# Nanobody design against Dinophyceae bifunctional dihydrofolate reductase-thymidylate synthase

Target sequence: MALQAPLEIRIITCMCSRSRLIGLRGDLPWRLAPDLAHFRQLTAGGAALIGRKSYEEALQTHPSGLTSSPVCVLTRSGNFSRSDGTVVTASSVKQGLQTMQCIPRPLSGIVWVMGGAEIFREALSSAKAISMTLITDGFDSQAAGVDEPDAEAVYFPAEWQEFFEPDEACSGESHFDPDSGLTYEFREFVARRARVTDGD

Starting nanobody, numbered sequentially: QVQLQESGGGLVQAGGSLRLSCAASAADLSIFVTGWYRQAPGKERAAAAAALPDGVTFAADSVKGRFTISRDNAKNTVYLQMNSLKPEDTAVYYCAALDLLNNGKMYWGQGTQVTVSS

Here is the predicted structure of the unmutated complex.
Amino acid sequence: MALQAPLEIRIITCMCSRSRLIGLRGDLPWRLAPDLAHFRQLTAGGAALIGRKSYEEALQTHPSGLTSSPVCVLTRSGNFSRSDGTVVTASSVKQGLQTMQCIPRPLSGIVWVMGGAEIFREALSSAKAISMTLITDGFDSQAAGVDEPDAEAVYFPAEWQEFFEPDEACSGESHFDPDSGLTYEFREFVARRARVTDGD
Amino acid sequence: QVQLQESGGGLVQAGGSLRLSCAASAADLSIFVTGWYRQAPGKERAAAAAALPDGVTFAADSVKGRFTISRDNAKNTVYLQMNSLKPEDTAVYYCAALDLLNNGKMYWGQGTQVTVSS
């Protein structure tokens, strides 16, 4: 009995290219309006899988909510009971993906994994691609206090390049955002070919 | 072992309505993700509608506004109300239940045929 093809799992994130920084003091380390627009454009028509803390942070930068539906919020608390027509909960990445398999397919057929770091780490082996905004210049980590004791710096998983390689069909252009002073690129990565994982 | 039995299929003219029922035994459906899948000839089986344990429901874009999934916990039964039926809704409809506590085991009914004539 043939089932409809599985949903495609993709990671989306914005990180400092030099350090892999993705979070600072419970918030984004920067405000980059072109990245917010890019994020909303890419994730429209898909579903989302996101950790509870990252979801609460995302609502601050997206007051009208995420463009993905449904949104699966990952929480270890059994008491996160708030669900509406666009929000569901799960206790793990695996459970969230299983639930998404059972509901009607989002228009794009994509489940976007939106963070945080532990959720990204759990998703590395399952995701087929990463859409990554790389901050390549203009972020001063010392001025931002990344090394301070209370920084609560969060990094994209260090092992990610073991799972992903650049998408050769997509070469990003460098962009400059005058409002933030940041230089950035939109880059795409694809899961390494099966011969790398099949031989293991 | 959860057992699911569909009923309510049949032949109906375009524009008509049908109500599918799925009665369960050996488990309480209220704690499962439940849904209705359909498979047209030569096509893959795809989710048409789903209901979560907390009562949130989803419908595929192709059936939104026409199909409504509901659940009667006292009867341990899931329903699919299908209105404004179209010939492209012709398919075998399967009831499904996902047990998130048992490693995502999926249980299926045997299916019920819905045929919509023009």

All structures and outcomes here come from computation, not from measurement.

## CDR2 and its neighbors

What happens with alanine in place of the binder's Leu52, which rests against target Val88, and asparagine in place of Asp54, which has no steady contact?

The design is predicted to bind far worse, and the model cannot place it reliably. Losing leucine's hydrophobic contact may matter, but this step does not separate the two changes.

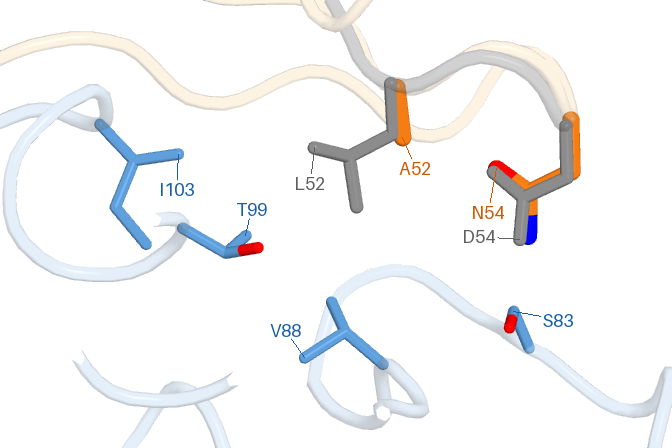
Ala52 and Asn54 (orange) in place of Leu52 and Asp54 (gray), overlaid on the earlier pose near target Val88, Thr99 and Ile103 (blue). These views use one predicted model apiece and draw its polar contacts as dashes; the text goes by what most predictions agree on, which may be fewer bonds.

Binder Phe58 touches target Pro70, Val88, Ile103 and Pro104, while Leu98 in CDR3 meets target Gln98 and Cys102. How does the design fare with leucine in place of Phe58 and phenylalanine in place of Leu98?

It is far less likely to bind, by the model, and has no dependable pose. The swap could underfill one site, crowd the other, or both.

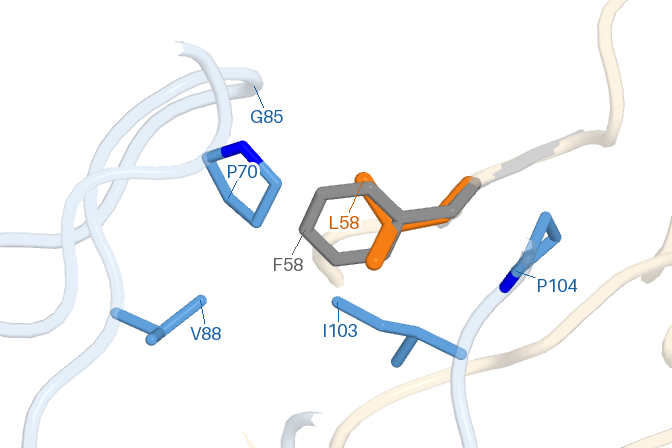
Leucine in place of Phe58, overlaid near target Pro70, Val88, Ile103 and Pro104.

What about tyrosine in place of binder Ala50, which contacts target Ile103, with glutamate in place of binder Gly104, which grazes target Gln98?

The pair is computed to be highly unfavorable, leaving the placement uncertain. Both small residues grow considerably, and either may lack the room.

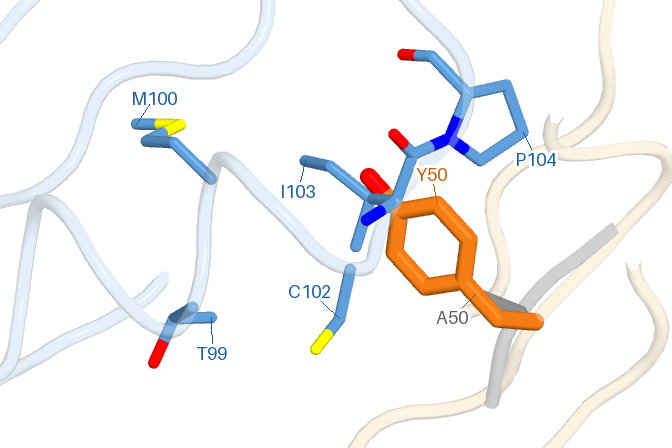
Tyrosine in place of Ala50, overlaid near target Cys102, Ile103 and Pro104.

## CDR3, CDR2 and the target helix

In CDR3, Asn103 hydrogen-bonds to Lys94 on a target helix. What follows from leucine in place of Asn103, together with valine in place of binder Ala50 beside target Ile103?

This design is predicted to bind better and becomes the incumbent, the basis for further changes. Val50 keeps the Ile103 contact, perhaps filling the space more fully, and Leu103 lies against target Lys94, Gln95 and Gln98. In the framework, Ala47 gains a backbone hydrogen bond to target Gln4 as Glu44 loses one to target Ala5. Neither change can be credited alone.

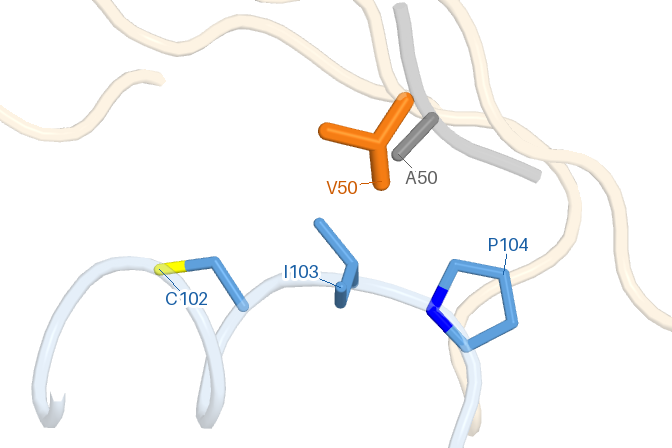
Valine in place of Ala50, near target Cys102, Ile103 and Pro104.

Binder Leu103 now touches three helix residues. What does isoleucine in place of Leu103 do?

It is predicted to impair binding. Of the three, Ile103 reaches only target Lys94, although framework Tyr37 and Ala47 add contacts. Branching closer to the backbone may keep it from lying along the helix.

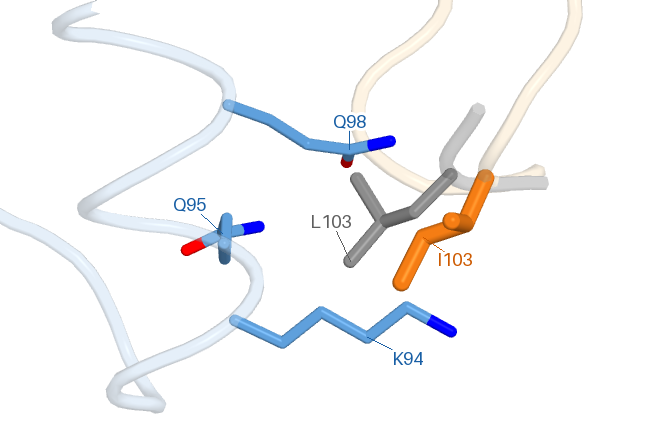
Isoleucine in place of Leu103, near target Lys94, Gln95 and Gln98.

How does threonine fare in place of binder Leu98, which sits against target Gln98 and Cys102?

The change is computed to be strongly unfavorable, and no reliable complex emerges. Shorter and more polar, threonine probably cannot supply leucine's nonpolar contact with the helix.

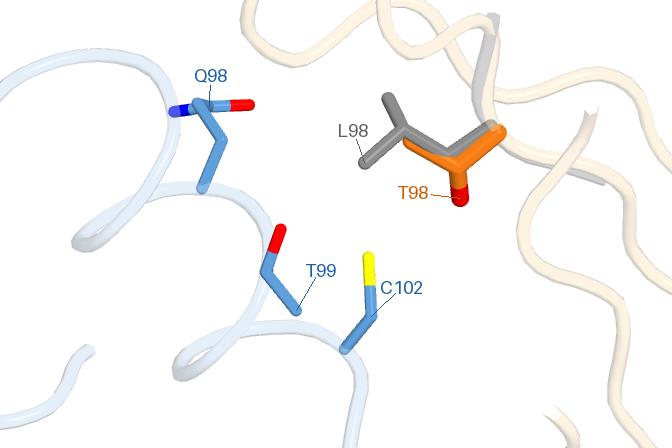
Threonine in place of Leu98, overlaid near target Gln98, Thr99 and Cys102.

What is the effect of histidine in place of binder Leu52, the CDR2 neighbor of target Val88?

The model finds this design far less likely to bind and cannot settle its position. This single change suggests that a polar ring suits the site poorly compared with an aliphatic side chain.

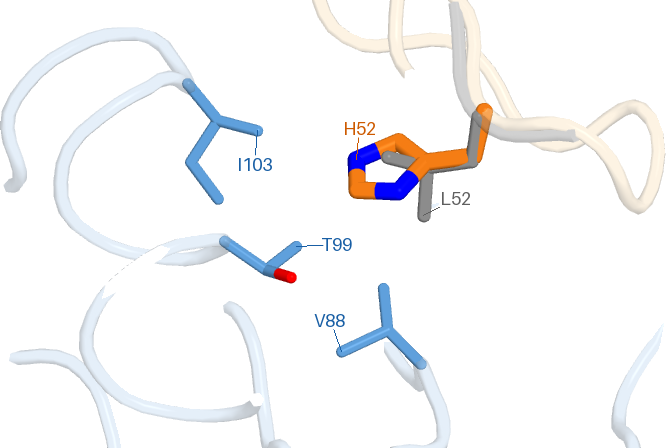
Histidine in place of Leu52, overlaid near target Val88, Thr99 and Ile103.

Met106 in CDR3 leans on target Cys102. What happens with serine in place of Met106?

The change is predicted to improve binding and joins the incumbent. Ser106 has no steady target contact, but binder Arg45 gains hydrogen bonds to the backbone of target Ala2 and Leu3. Binder Leu98 trades target Gln98 for Leu3, and binder Leu103 loses target Lys94 and Gln95. Removing bulk may let the target's N-terminus settle closer.

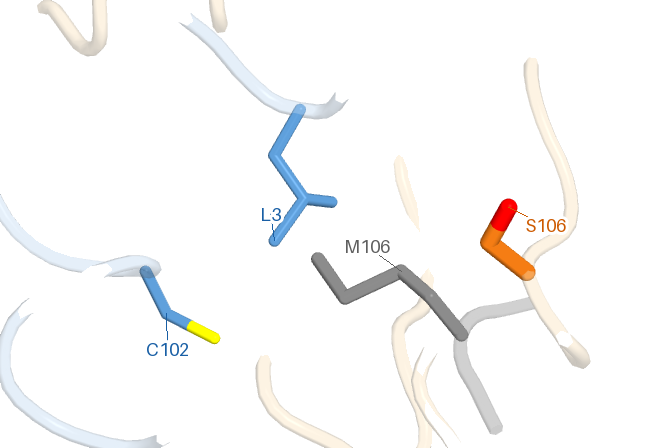
Serine in place of Met106, with target Leu3 and Cys102.

## CDR2 and the patch around target Ile103

Binder Val50 contacts target Ile103. What comes of alanine in place of Val50?

The design is predicted to bind far worse, with no trustworthy pose. Valine's two extra methyl groups appear to provide important packing, at least in this incumbent.

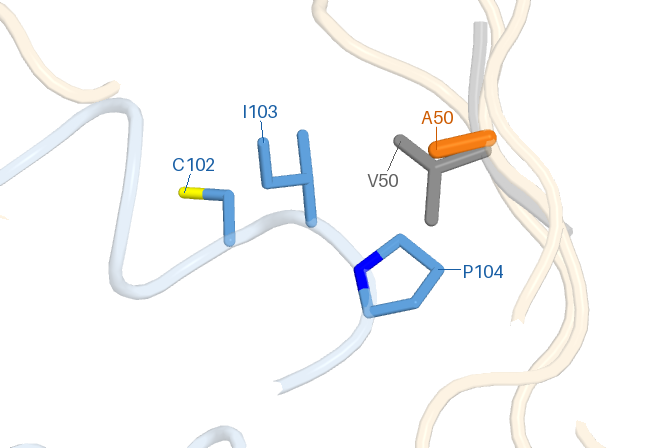
Alanine in place of Val50, overlaid near target Cys102, Ile103 and Pro104.

Binder Phe58 spans target Pro70, Val88, Ile103 and Pro104, while Ala59 only brushes that last proline. What about histidine in place of Phe58 and valine in place of Ala59?

Together they are computed to be very unfavorable, and the placement is unresolved. Histidine's polarity may suit this hydrophobic patch badly, though valine could contribute.

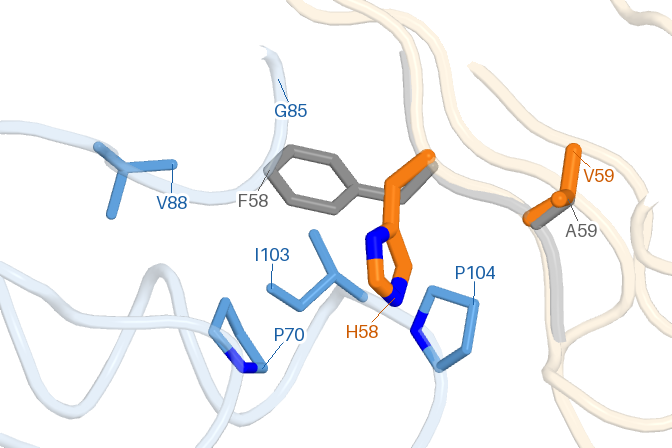
Histidine and valine in place of Phe58 and Ala59, overlaid near target Val88, Ile103 and Pro104.

On those same four target residues, how does tryptophan in place of binder Phe58 compare?

It is predicted to impair binding severely. Trp58 keeps all four contacts and adds target Gly85 and Thr86, but binder Arg45 loses its hydrogen bonds to the backbone of target Ala2 and Leu3. The larger ring may shift the binder, gaining local contact at a cost elsewhere.

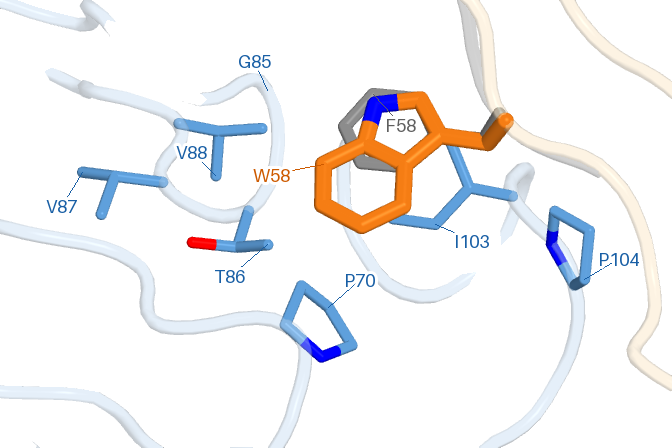
Tryptophan in place of Phe58, near target Gly85, Thr86, Val88 and Pro104.

What does glutamine in place of binder Phe58 do at this patch?

It makes the design much less likely to bind, by the model, which finds no convincing arrangement. A flexible polar amide is probably a poor substitute for a flat hydrophobic ring.

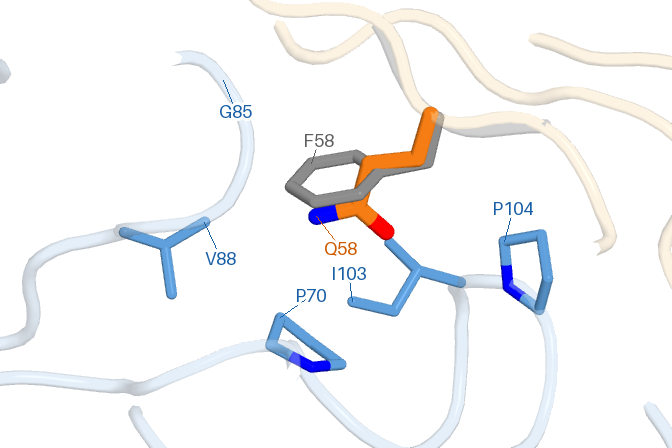
Glutamine in place of Phe58, overlaid near target Pro70, Val88, Ile103 and Pro104.

## Around target Lys94 and Gln98

Binder Leu103 now rests only on target Gln98. What results from asparagine in place of Leu103?

Restoring the starting residue is computed to be favorable, giving a new incumbent. Asn103 hydrogen-bonds to target Lys94 and Gln98, and binder Leu100 gains contact with that glutamine. These polar residues seem to favor a hydrogen-bonding partner, which suggests that Val50 drove the earlier paired gain.

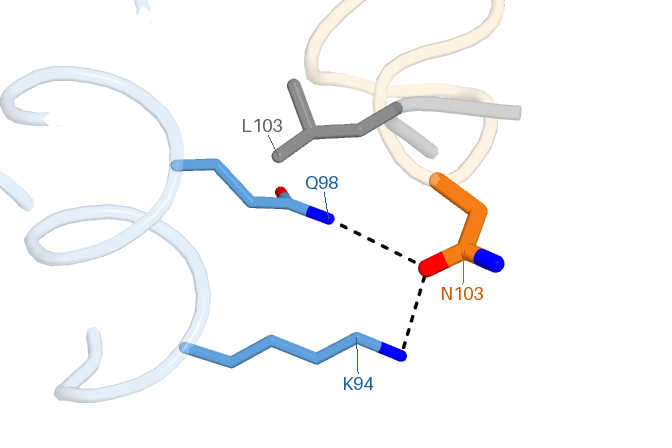
Asparagine in place of Leu103, with the old binder overlaid on the new pose near target Lys94 and Gln98.

Binder Leu52 now just skims target Val88, Thr99 and Ile103, and binder Gly104 grazes target Gln98. What follows from arginine in place of Leu52 and tyrosine in place of Gly104?

The design is predicted to bind much worse and cannot be positioned with confidence. Light contact may not mean spare room, though either bulky replacement could be responsible.

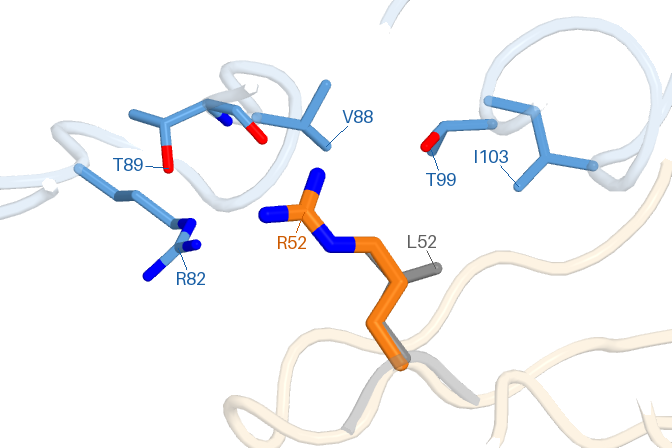
Arginine in place of Leu52, overlaid near target Arg82, Val88, Thr99 and Ile103.

Ile31 in CDR1 has no steady contact, while binder Asn103 bonds to target Lys94 and Gln98. How do lysine in place of Ile31 and aspartate in place of Asn103 fare?

The design is more likely to bind, by the model, and both changes enter the incumbent. Asp103 forms a salt bridge with Lys94 and a backbone hydrogen bond to Gln98, while Lys31 finds no steady partner. Charge pairing is the likelier explanation, although it is not tested alone.

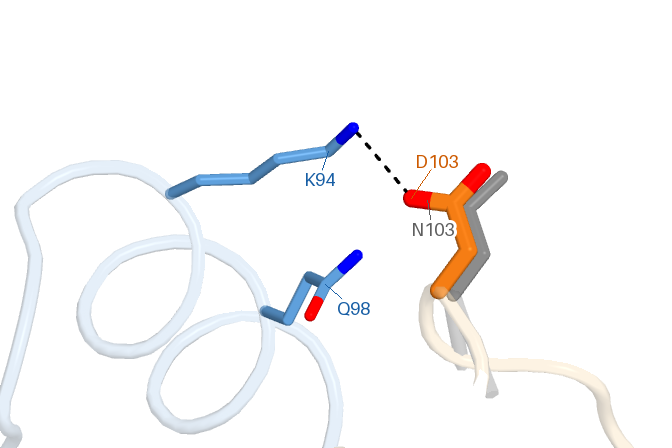
Aspartate in place of Asn103, near target Lys94 and Gln98.

## CDR2 and the loop around target Gly85

Binder Phe58 now covers target Gly85, Val88, Ile103 and Pro104. What happens with asparagine in place of Phe58?

The change is predicted to impair binding greatly, and no clear pose results. A small amide probably leaves much of this nonpolar surface uncovered.

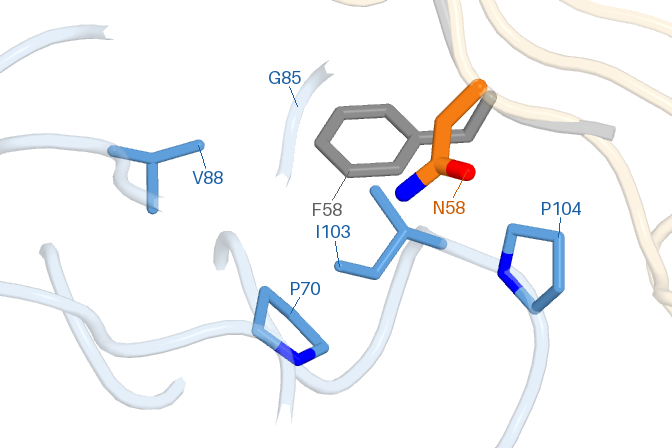
Asparagine in place of Phe58, overlaid near target Gly85, Val88, Ile103 and Pro104.

What about alanine in place of binder Val50, against target Ile103, plus lysine in place of binder Val56, which lightly meets target Arg82, Ser83 and Gly85?

The design is predicted to bind about as well, so the incumbent stays. Ala50 still touches Ile103, Lys56 reaches target Val87, and binder Leu52 settles against target Val88. Binder Phe58 and Leu100 lose target Gly85 and Gln95, respectively. Lys56 or the Asp103 salt bridge may offset the previously costly alanine, but the contacts do not settle this.

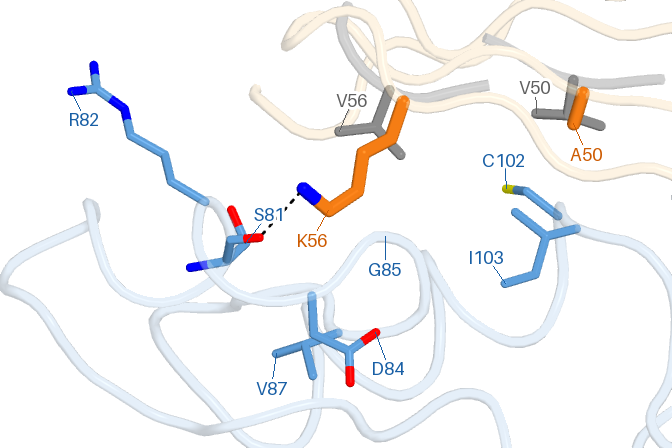
Lysine and alanine in place of Val56 and Val50, near target Gly85, Val87 and Ile103.

Binder Asp54 brushes target Ser81, and binder Phe58 lies across target Gly85, Val88, Ile103 and Pro104. What do asparagine in place of Asp54 and glycine in place of Phe58 do?

They are computed to be highly unfavorable, with no reliable placement. Losing the ring is the probable cause, given the other changes at position 58, but Asn54 may share the blame.

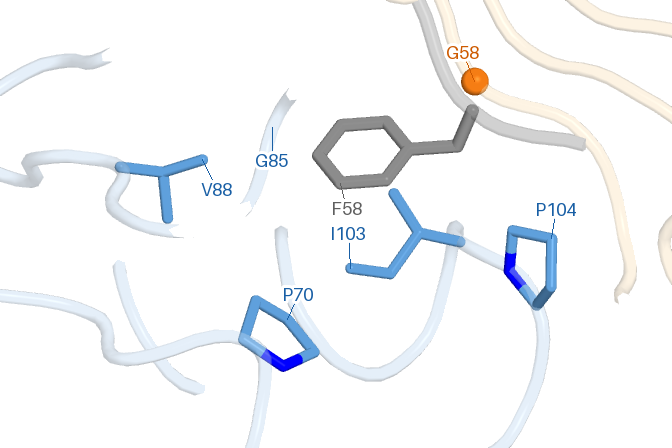
Glycine in place of Phe58, overlaid near target Gly85, Val88, Ile103 and Pro104.

## The whole interface

The best design carries Lys31, Val50, Asp103 and Ser106. It is predicted to bind far better than the start, with a confidently modelled interface.

Its sequence: QVQLQESGGGLVQAGGSLRLSCAASAADLSKFVTGWYRQAPGKERAAAAVALPDGVTFAADSVKGRFTISRDNAKNTVYLQMNSLKPEDTAVYYCAALDLLNDGKSYWGQGTQVTVSS

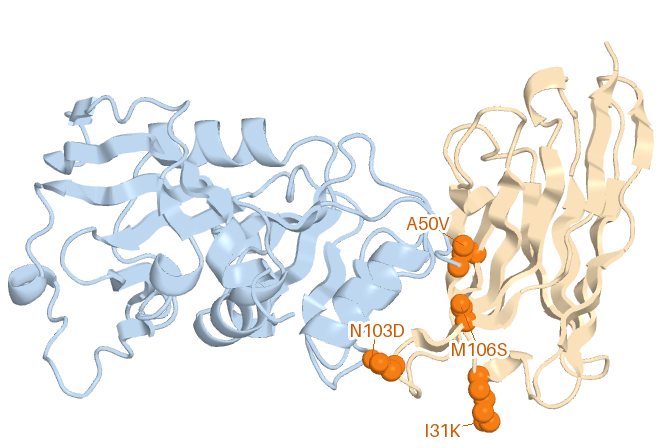
The final complex, with the target pale blue, the binder pale orange and side chains that differ from the start as orange spheres.

The predictions favor a hydrophobic CDR2 face against target Val88, Thr99, Ile103 and Pro104, with phenylalanine at binder position 58, leucine at 52 and valine at 50, where alanine is tolerated only in some settings. Along the target helix, they favor keeping binder Leu98 and Leu100, with a polar residue at 103, preferably aspartate to pair with target Lys94. A small serine at binder position 106 appears to help framework Arg45 hold the target's N-terminus, alongside Tyr37, Ala47 and Trp108.

They disfavor smaller, larger or polar replacements for binder Phe58, and polar residues at 52 or 98. Bulky residues at binder positions 50 and 104 also look risky, although that evidence comes only from paired changes.